The target is a bacterial PIN domain-containing protein.

Target sequence: MRLLLDTHVLLWVRIDSPQLPVAFREAIADPDNIKLVSSITLAEVAVKRAVGKLRAPDDFAAGLESIGLDHLAFDHRHARTLDRLPLLHRDPFDRMLVAQAISEDVPFLTVDQHCLAYDVRTL

Starting nanobody, numbered sequentially: QWQLVESGGGLVQAGGSLRLSCTASGFTFREASMGWYRQTAGNEREWVAFIFTSGRIRYADSVKGRFTISRDNAKNTVYLQMNSLKPEDTAVYYCAAGAEGEQDLSWGQGTPVTVSS

In silico complex, binder last:
Amino acid sequence: MRLLLDTHVLLWVRIDSPQLPVAFREAIADPDNIKLVSSITLAEVAVKRAVGKLRAPDDFAAGLESIGLDHLAFDHRHARTLDRLPLLHRDPFDRMLVAQAISEDVPFLTVDQHCLAYDVRTL
Amino acid sequence: QWQLVESGGGLVQAGGSLRLSCTASGFTFREASMGWYRQTAGNEREWVAFIFTSGRIRYADSVKGRFTISRDNAKNTVYLQMNSLKPEDTAVYYCAAGAEGEQDLSWGQGTPVTVSS
């Protein structure tokens, strides 16, 4: 099945962090699963690095393809879903990722309680 | 437009149980996601439990295994069964409803819950 990784889950995968929940690690390691990384995650990392709010390698985007992750572009269908989302919290990156997961009908791998307040599939 | 009326709050001993109810009017209940938030003094409201129009149910980590949300569409009522209550569950509990196409949640007036040790 196709899985959408939130930004923190992706960072934990990149650094092999023990913070990654076991269920997420097992799902990501399963070769039958397609692991998606959003263009919104790449934008979020770039924006937050520029203002000193996030540390990530300079080659962050390039390193993702080497570990078998597929890209998911943010498109018009995702934007329509975002327009219908309730304003439950104010992080625009999170809301865009949630909208993508809903629009694509895929599990959104996140531990963020603010994201879990949306009607989105998860593990 | 939407009117949400909570009931069932009160004072209860730690380890005890309480059942909150929220009755909704002024909209088509089946088309709304329904849930509960809570707020302690000086803090933002935090979500507790939601039952979505998809039928999906979700709980905050702090209440999983202790709280159960349910809805009765015939009575336009959502319930929160709170078991094994702890002093840290002390808060004002708010019923919340989210209709499709609405950006903001609708809120009840709140019902206080106090859990004494």
């Amino acid at each position: 099945m196709r899985l959408l990784l939130d930004t923190h889950v992706l960072l934990w995968v990149r650094i092999d962090s023990p913070q990654l929940p076991v269920a997420f690690r097992e799902a990501i390691a399963d070769p039958d699963n397609i692991k998606l990384v959003s263009s919104i995650t790449l934008a979020e990392v770039a924006v937050k690095r520029a203002v000193g709010k996030l540390r990530a390698p300079d080659d962050f985007a390039a390193g993702l393809e080497s570990i078998g992750l597929d890209h998911l572009a943010f498109d018009h269908r995702h934007a329509r879903t975002l327009d219908r989302l309730p304003l439950l919290h104010r992080d625009p990156f999170d809301r865009m990722l949630v909208a993508q997961a809903i629009s694509e009908d895929v599990p959104f791998l996140t531990v963020d309680q603010h994201c879990l307040a949306y009607d989105v599939r998860t593990l | 437009q939407w009117q949400l009326v909570e009931s069932g709050g009160g004072l209860v001993q730690a380890g005890g149980s309480l059942r909150l109810s929220c009755t909704a009017s002024g909209f088509t209940f089946r088309e709304a996601s329904m849930g509960w938030y809570r707020q302690t003094a000086g803090n933002e409201r935090e979500w507790v439990a939601f039952i979505f129009t998809s039928g999906r149910i979700r709980y905050a980590d702090s209440v999983k295994g202790r709280f159960t949300i349910s809805r009765d569409n015939a009575k336009n009522t959502v319930y929160l069964q709170m078991n094994s209550l702890k002093p840290e569950d002390t808060a004002v509990y708010y019923c919340a409803a989210g209709a499709e196409g609405e950006q903001d949640l609708s809120w009840g007036q709140g019902t206080p819950v106090t859990v004494s040790s």

Every structure and binding outcome here is computed, and none is measured.

The first round makes L105->V in CDR3. The starting binder has no reliable placement on the target, so the leucine has no contacts to describe. The variant is predicted to bind more tightly and becomes the parent. V105 rests against target P86 and L88. A compact, branched side chain may suit this nonpolar loop, though there is no earlier interface for comparison.

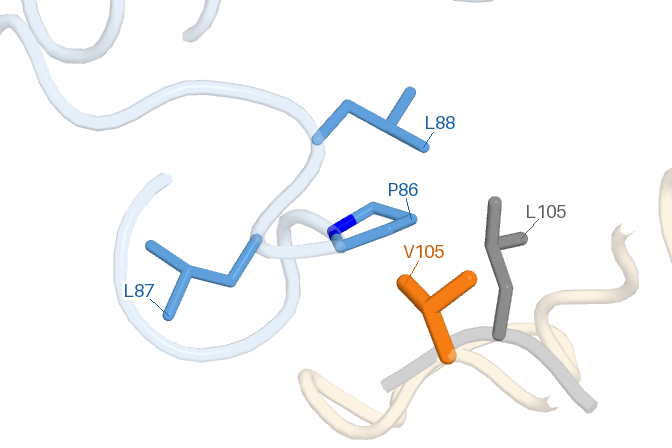
L105->V beside target P86, L87 and L88, with the old side chain gray, the new one orange and target residues blue. Each close-up shows one of several predicted models, with close polar atoms joined by dashes; the text goes by what most predictions agree on, which may be fewer bonds.

Next comes F50->L/R58->N in CDR2. F50 lies against target A117, while R58 touches target L116 and hydrogen-bonds to the target backbone at L116, Y118 and V120. Predicted affinity increases, and both substitutions are carried forward. L50 still meets target A117, N58 keeps only the bond to target L116, and binder V105 loses target P86. These reduced contacts do not explain the gain, and neither substitution can take the credit alone.

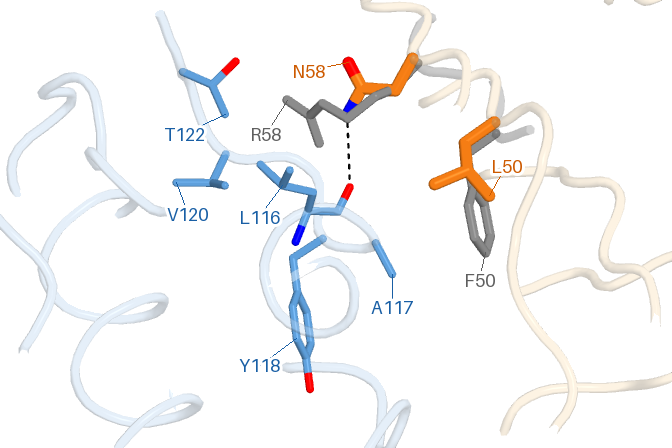
F50->L/R58->N near target L116, A117, Y118 and V120.

E100->F replaces a CDR3 glutamate that only grazes target R84. Predicted affinity is essentially unchanged, so the parent stays. The new ring lies across target T81, R84 and L85, and binder G101 gains a backbone hydrogen bond with target R84. The added contacts bring no evident benefit in this parent.

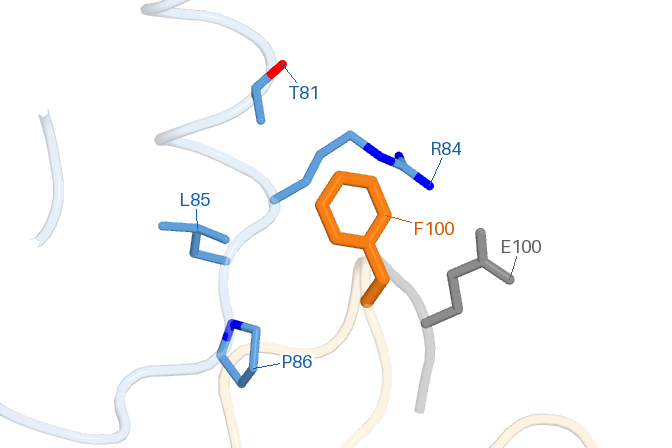
E100->F with target T81, R84, L85 and P86.

F52->Y/Q103->T alters two loops at once. In CDR2, F52 covers target A117, Y118 and D119. In CDR3, Q103 hydrogen-bonds to the backbone of target D83 and pairs its own backbone with that of target L87. The variant is predicted to bind far more weakly and is dropped. It has no dependable placement, and either the added hydroxyl or the shorter, branched threonine could be responsible.

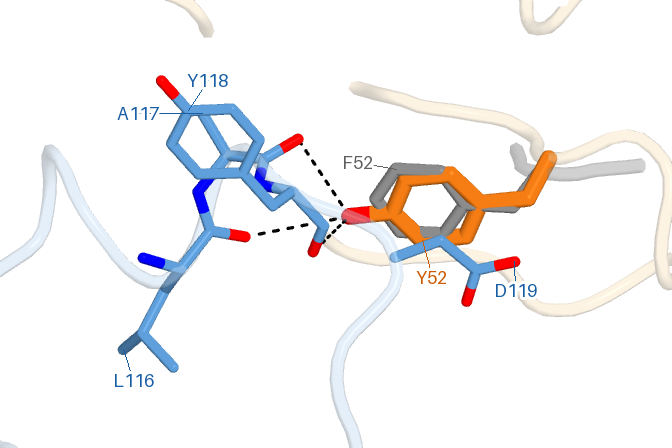
F52->Y beside target L116, A117, Y118 and D119.

The next round combines L50->W/E102->M/Q103->V. Binder L50 contacts target A117, binder E102 skims target R84, L85 and P86, and binder Q103 bonds to target D83 and L87. Predicted affinity decreases sharply, leaving the parent in place. No convincing complex forms in the model. Tryptophan may be too large for the space beside target A117, or valine may distort the CDR3 backbone, but the effects cannot be separated.

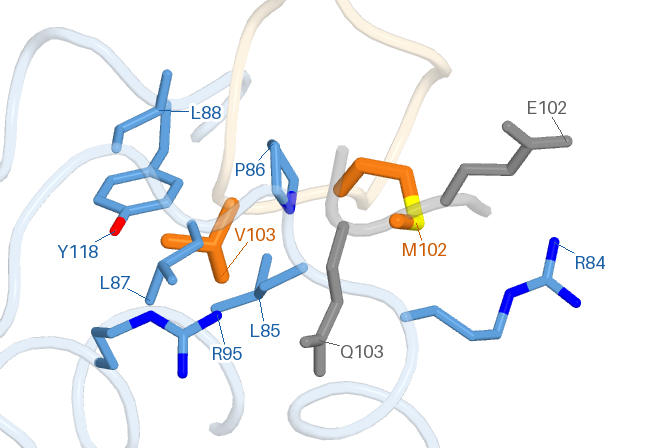
E102->M/Q103->V laid onto the parent's pose, near target R84, L85, P86 and L87.

F52->L changes only the binder residue lying over target A117, Y118 and D119. This design is predicted to bind much more weakly and is set aside. Its position on the target becomes uncertain. Since leucine is also nonpolar, hydrophobicity alone seems insufficient here, and the broad, flat face of the ring probably matters.

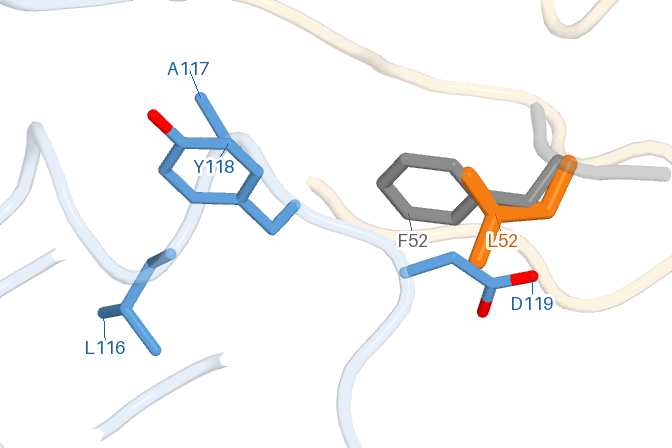
F52->L overlaid on the parent's pose, with target A117, Y118 and D119.

In G101->Q/Q103->F, the binder glycine is in slight contact with target R84, and the glutamine bonds to target D83 and L87. A large decrease in predicted affinity follows, and neither substitution is kept. The variant has no well-defined binding mode. Losing glycine's flexibility and adding a bulky ring could each disturb the way CDR3 runs along the target backbone.

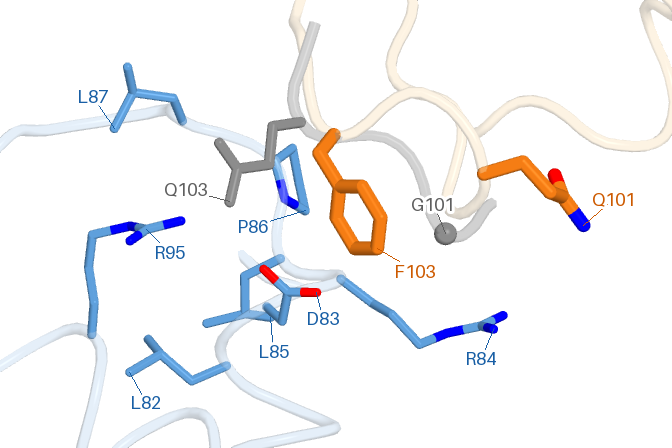
G101->Q/Q103->F laid onto the parent's pose, beside target D83, R84 and L87.

L50->F/E100->Y/Q103->P restores the original residue facing target A117, replaces the glutamate at the edge of target R84, and removes the glutamine bonded to target D83 and L87. The combination is predicted to bind more weakly, so the parent stands. F50 now meets target L88, Y100 leans on target R84, and P103 keeps the backbone bond to target L87 but loses the one to D83. Binder R56, N58 and D61 gain contacts with target V120, L116 and Q113, respectively. The shifted contacts suggest a less favorable seating, with no single cause identifiable. A defined complex evidently can form without glutamine at binder position 103.

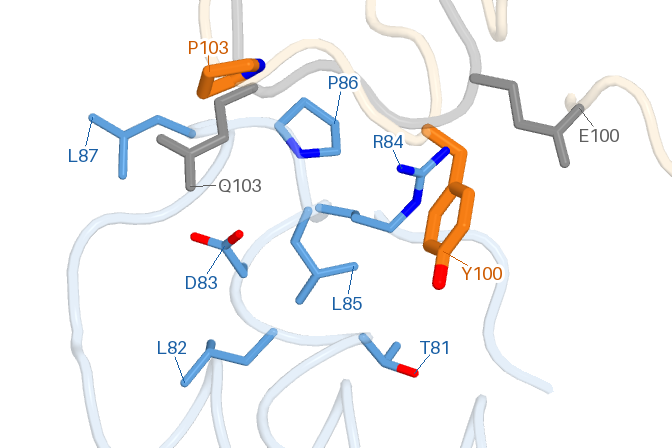
E100->Y/Q103->P along the target stretch from T81 to L87.

F52->R/S54->R/R56->M changes three CDR2 residues around target D119. F52 covers target A117 through D119, S54 hydrogen-bonds to the aspartate, and R56 forms a salt bridge with it while lying against target R121. Predicted affinity decreases greatly, and the set is discarded. The binder can no longer be placed with confidence. Two new arginines apparently cannot replace the original arrangement, which suggests that geometry matters more than simply having positive charge nearby.

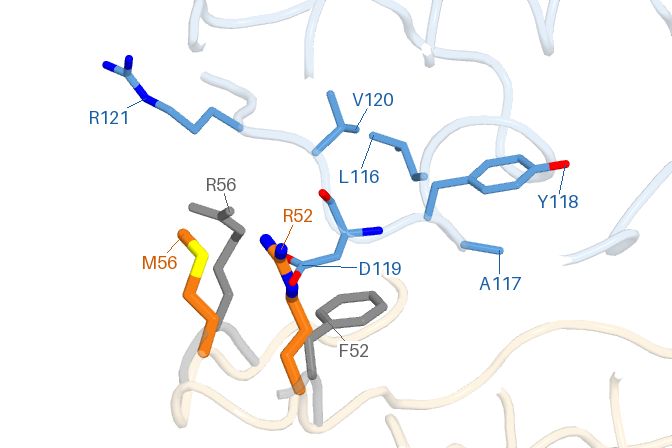
F52->R/R56->M overlaid on the parent's pose, with target A117, Y118, D119 and R121.

With F52->N, a small amide replaces the ring over target A117, Y118 and D119. The variant is predicted to bind far more weakly and is not retained. Its placement is unresolved, as with leucine. Both a polar and an aliphatic replacement have now cost heavily on their own, strengthening the inference that this patch favors an aromatic face.

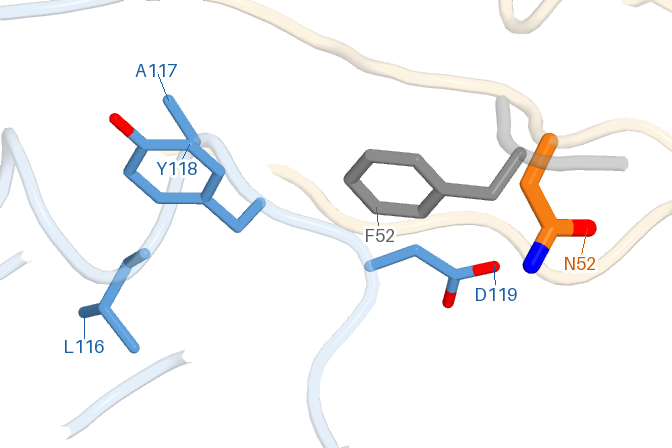
F52->N laid onto the parent's pose, near target A117, Y118 and D119.

G101->E puts an acidic side chain on the CDR3 glycine that brushes target R84. Predicted affinity decreases, and glycine stays. Despite the complementary charges, E101 makes only marginal contact with target R84 and forms no salt bridge. The loop may lose a conformation that glycine allows while getting little in return.

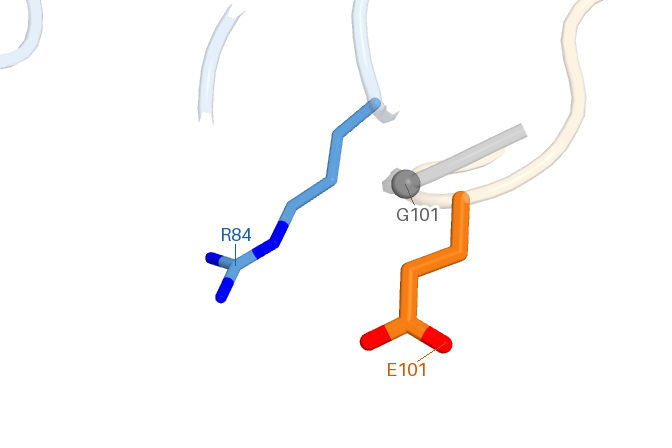
G101->E next to target R84.

T53->F enlarges a CDR2 residue that has only a glancing contact with target D119. The result is predicted to bind much more weakly than the parent, which is retained. No reliable complex emerges. The threonine's sparse contact does not explain so large a loss, though a bulky ring might displace its binder neighbors F52 and S54.

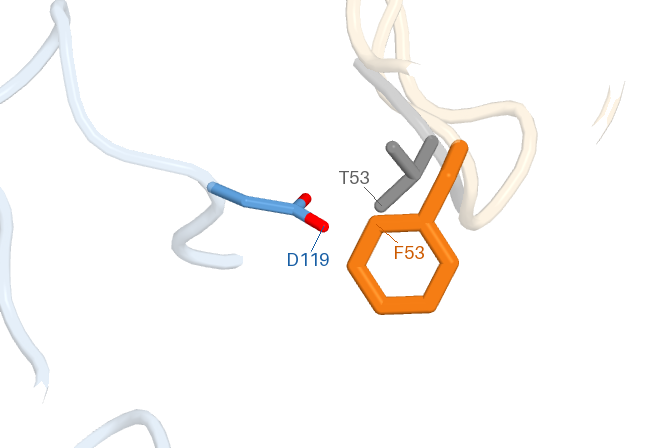
T53->F next to target D119.

G98->A adds a methyl group at a CDR3 position with no consistent target contact. Predicted affinity increases, making this the new parent. A98 now touches target P86, the proline that binder V105 stopped contacting in the second round. The methyl probably fills a small nonpolar gap, and it may also steady the base of the loop.

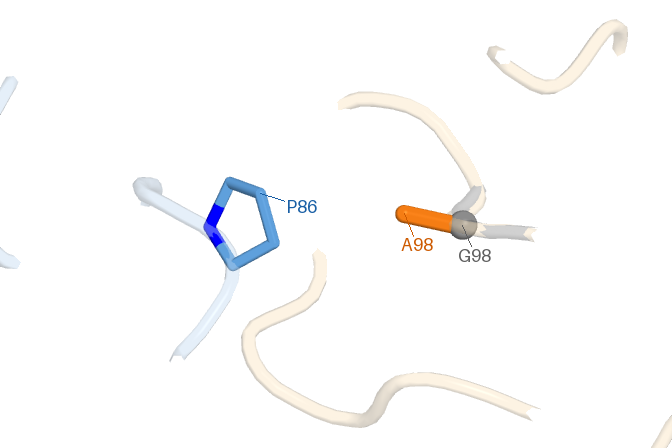
G98->A beside target P86.

On this parent, F52->Y/S54->W/G101->E changes the ring over target A117 through D119, the serine bonded to target D119 and the glycine near target R84. There is a steep decrease in predicted affinity, and none of the three is kept. The model finds no trustworthy placement. G101->E was already unfavorable alone, and tryptophan removes a hydroxyl suited to the aspartate. Tyrosine has appeared only alongside other substitutions, so its own effect is unknown.

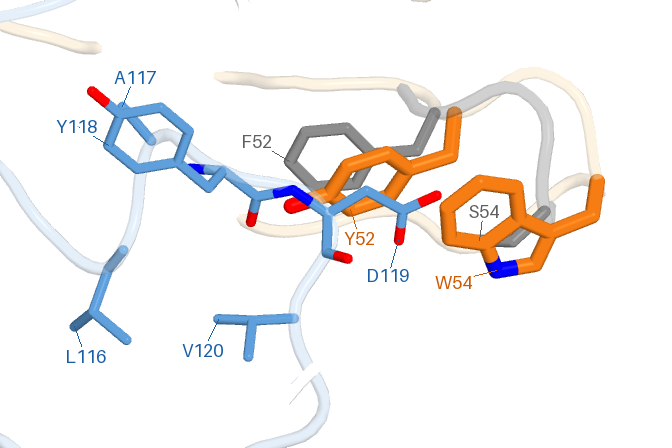
F52->Y/S54->W overlaid on the parent's pose, with target L116 through V120.

R30->S/E100->F/E102->R spans CDR1 and CDR3. In this parent, neither R30 nor E100 has a persistent target contact, and E102 lightly touches target R84, L85 and P86. The variant is predicted to bind more tightly, and all three substitutions pass into the parent. F100 spreads over target T81, R84 and L85, while S30 makes no steady contact and R102 remains peripheral. Binder G101 gains a backbone bond with target R84, and binder S54 adds a backbone hydrogen bond to target D119. The ring is the most visible change, yet it made the same contacts earlier without benefit. The gain could come from either companion substitution, or from the ring acting together with them or with binder A98.

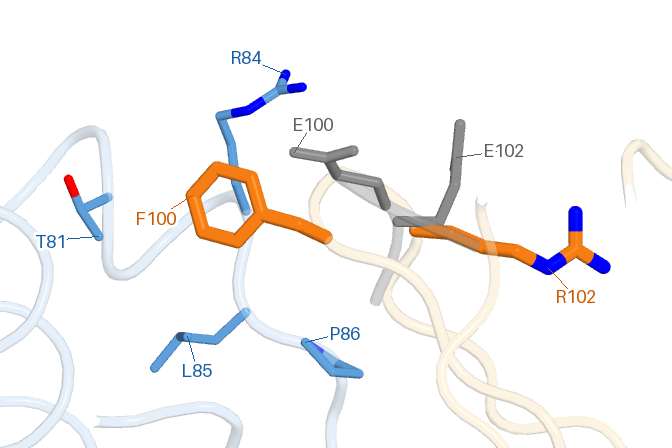
E100->F/E102->R with target T81, R84, L85 and P86.

A98->G removes the binder methyl that sits against target P86. Predicted affinity decreases, so alanine is retained. The glycine again has no lasting contact with the target. Alanine is thus preferred to glycine in two different backgrounds, which supports a contribution from this small contact.

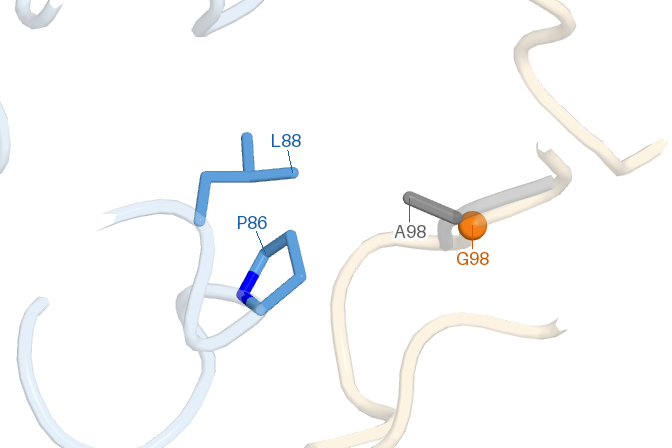
A98->G near target P86 and L88.

The best design overall carries R30->S/F50->L/R58->N/G98->A/E100->F/E102->R/L105->V. It is predicted to bind far more tightly than the starting nanobody, with a confidently modelled interface.

Final sequence: QWQLVESGGGLVQAGGSLRLSCTASGFTFSEASMGWYRQTAGNEREWVALIFTSGRINYADSVKGRFTISRDNAKNTVYLQMNSLKPEDTAVYYCAAAAFGRQDVSWGQGTPVTVSS

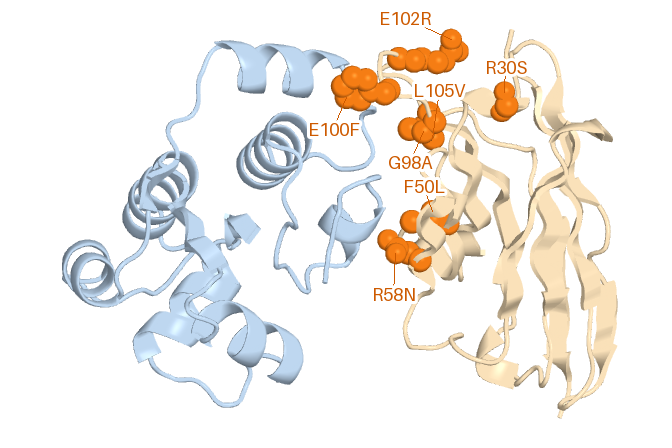
The final complex, with the target pale blue, the binder pale orange and side chains that differ from the start as orange spheres.

The predictions favor a binder that engages two stretches of this target. Along target Q113 to R121, the clearest requirement is phenylalanine at binder position 52, covering target A117, Y118 and D119. The hydroxyl of binder S54 and the positive charge of binder R56 complement target D119, although neither was varied alone. Framework W47, never varied, lies over target Q113, L116 and A117. The moderately sized, nonpolar L50 and the polar N58 of the binder, favored as a pair, meet target A117 and the backbone of L116.

Along target T81 to L88, the predictions favor small nonpolar side chains in CDR3, with A98 against target P86 and V105 against target L88. Binder G101 and Q103 pair their backbones with target R84 and L87, respectively. Binder F100 covers target T81, R84 and L85, but has shown a predicted gain only together with binder S30 and R102.

The substitutions to avoid on direct evidence are leucine or asparagine at binder position 52, phenylalanine at 53, glutamate at 101 and glycine at 98. Every combination that replaces binder Q103 also lowers predicted affinity, though none isolates it. Extra contacts alone are a poor guide, since here they can accompany a predicted gain, no change or a loss.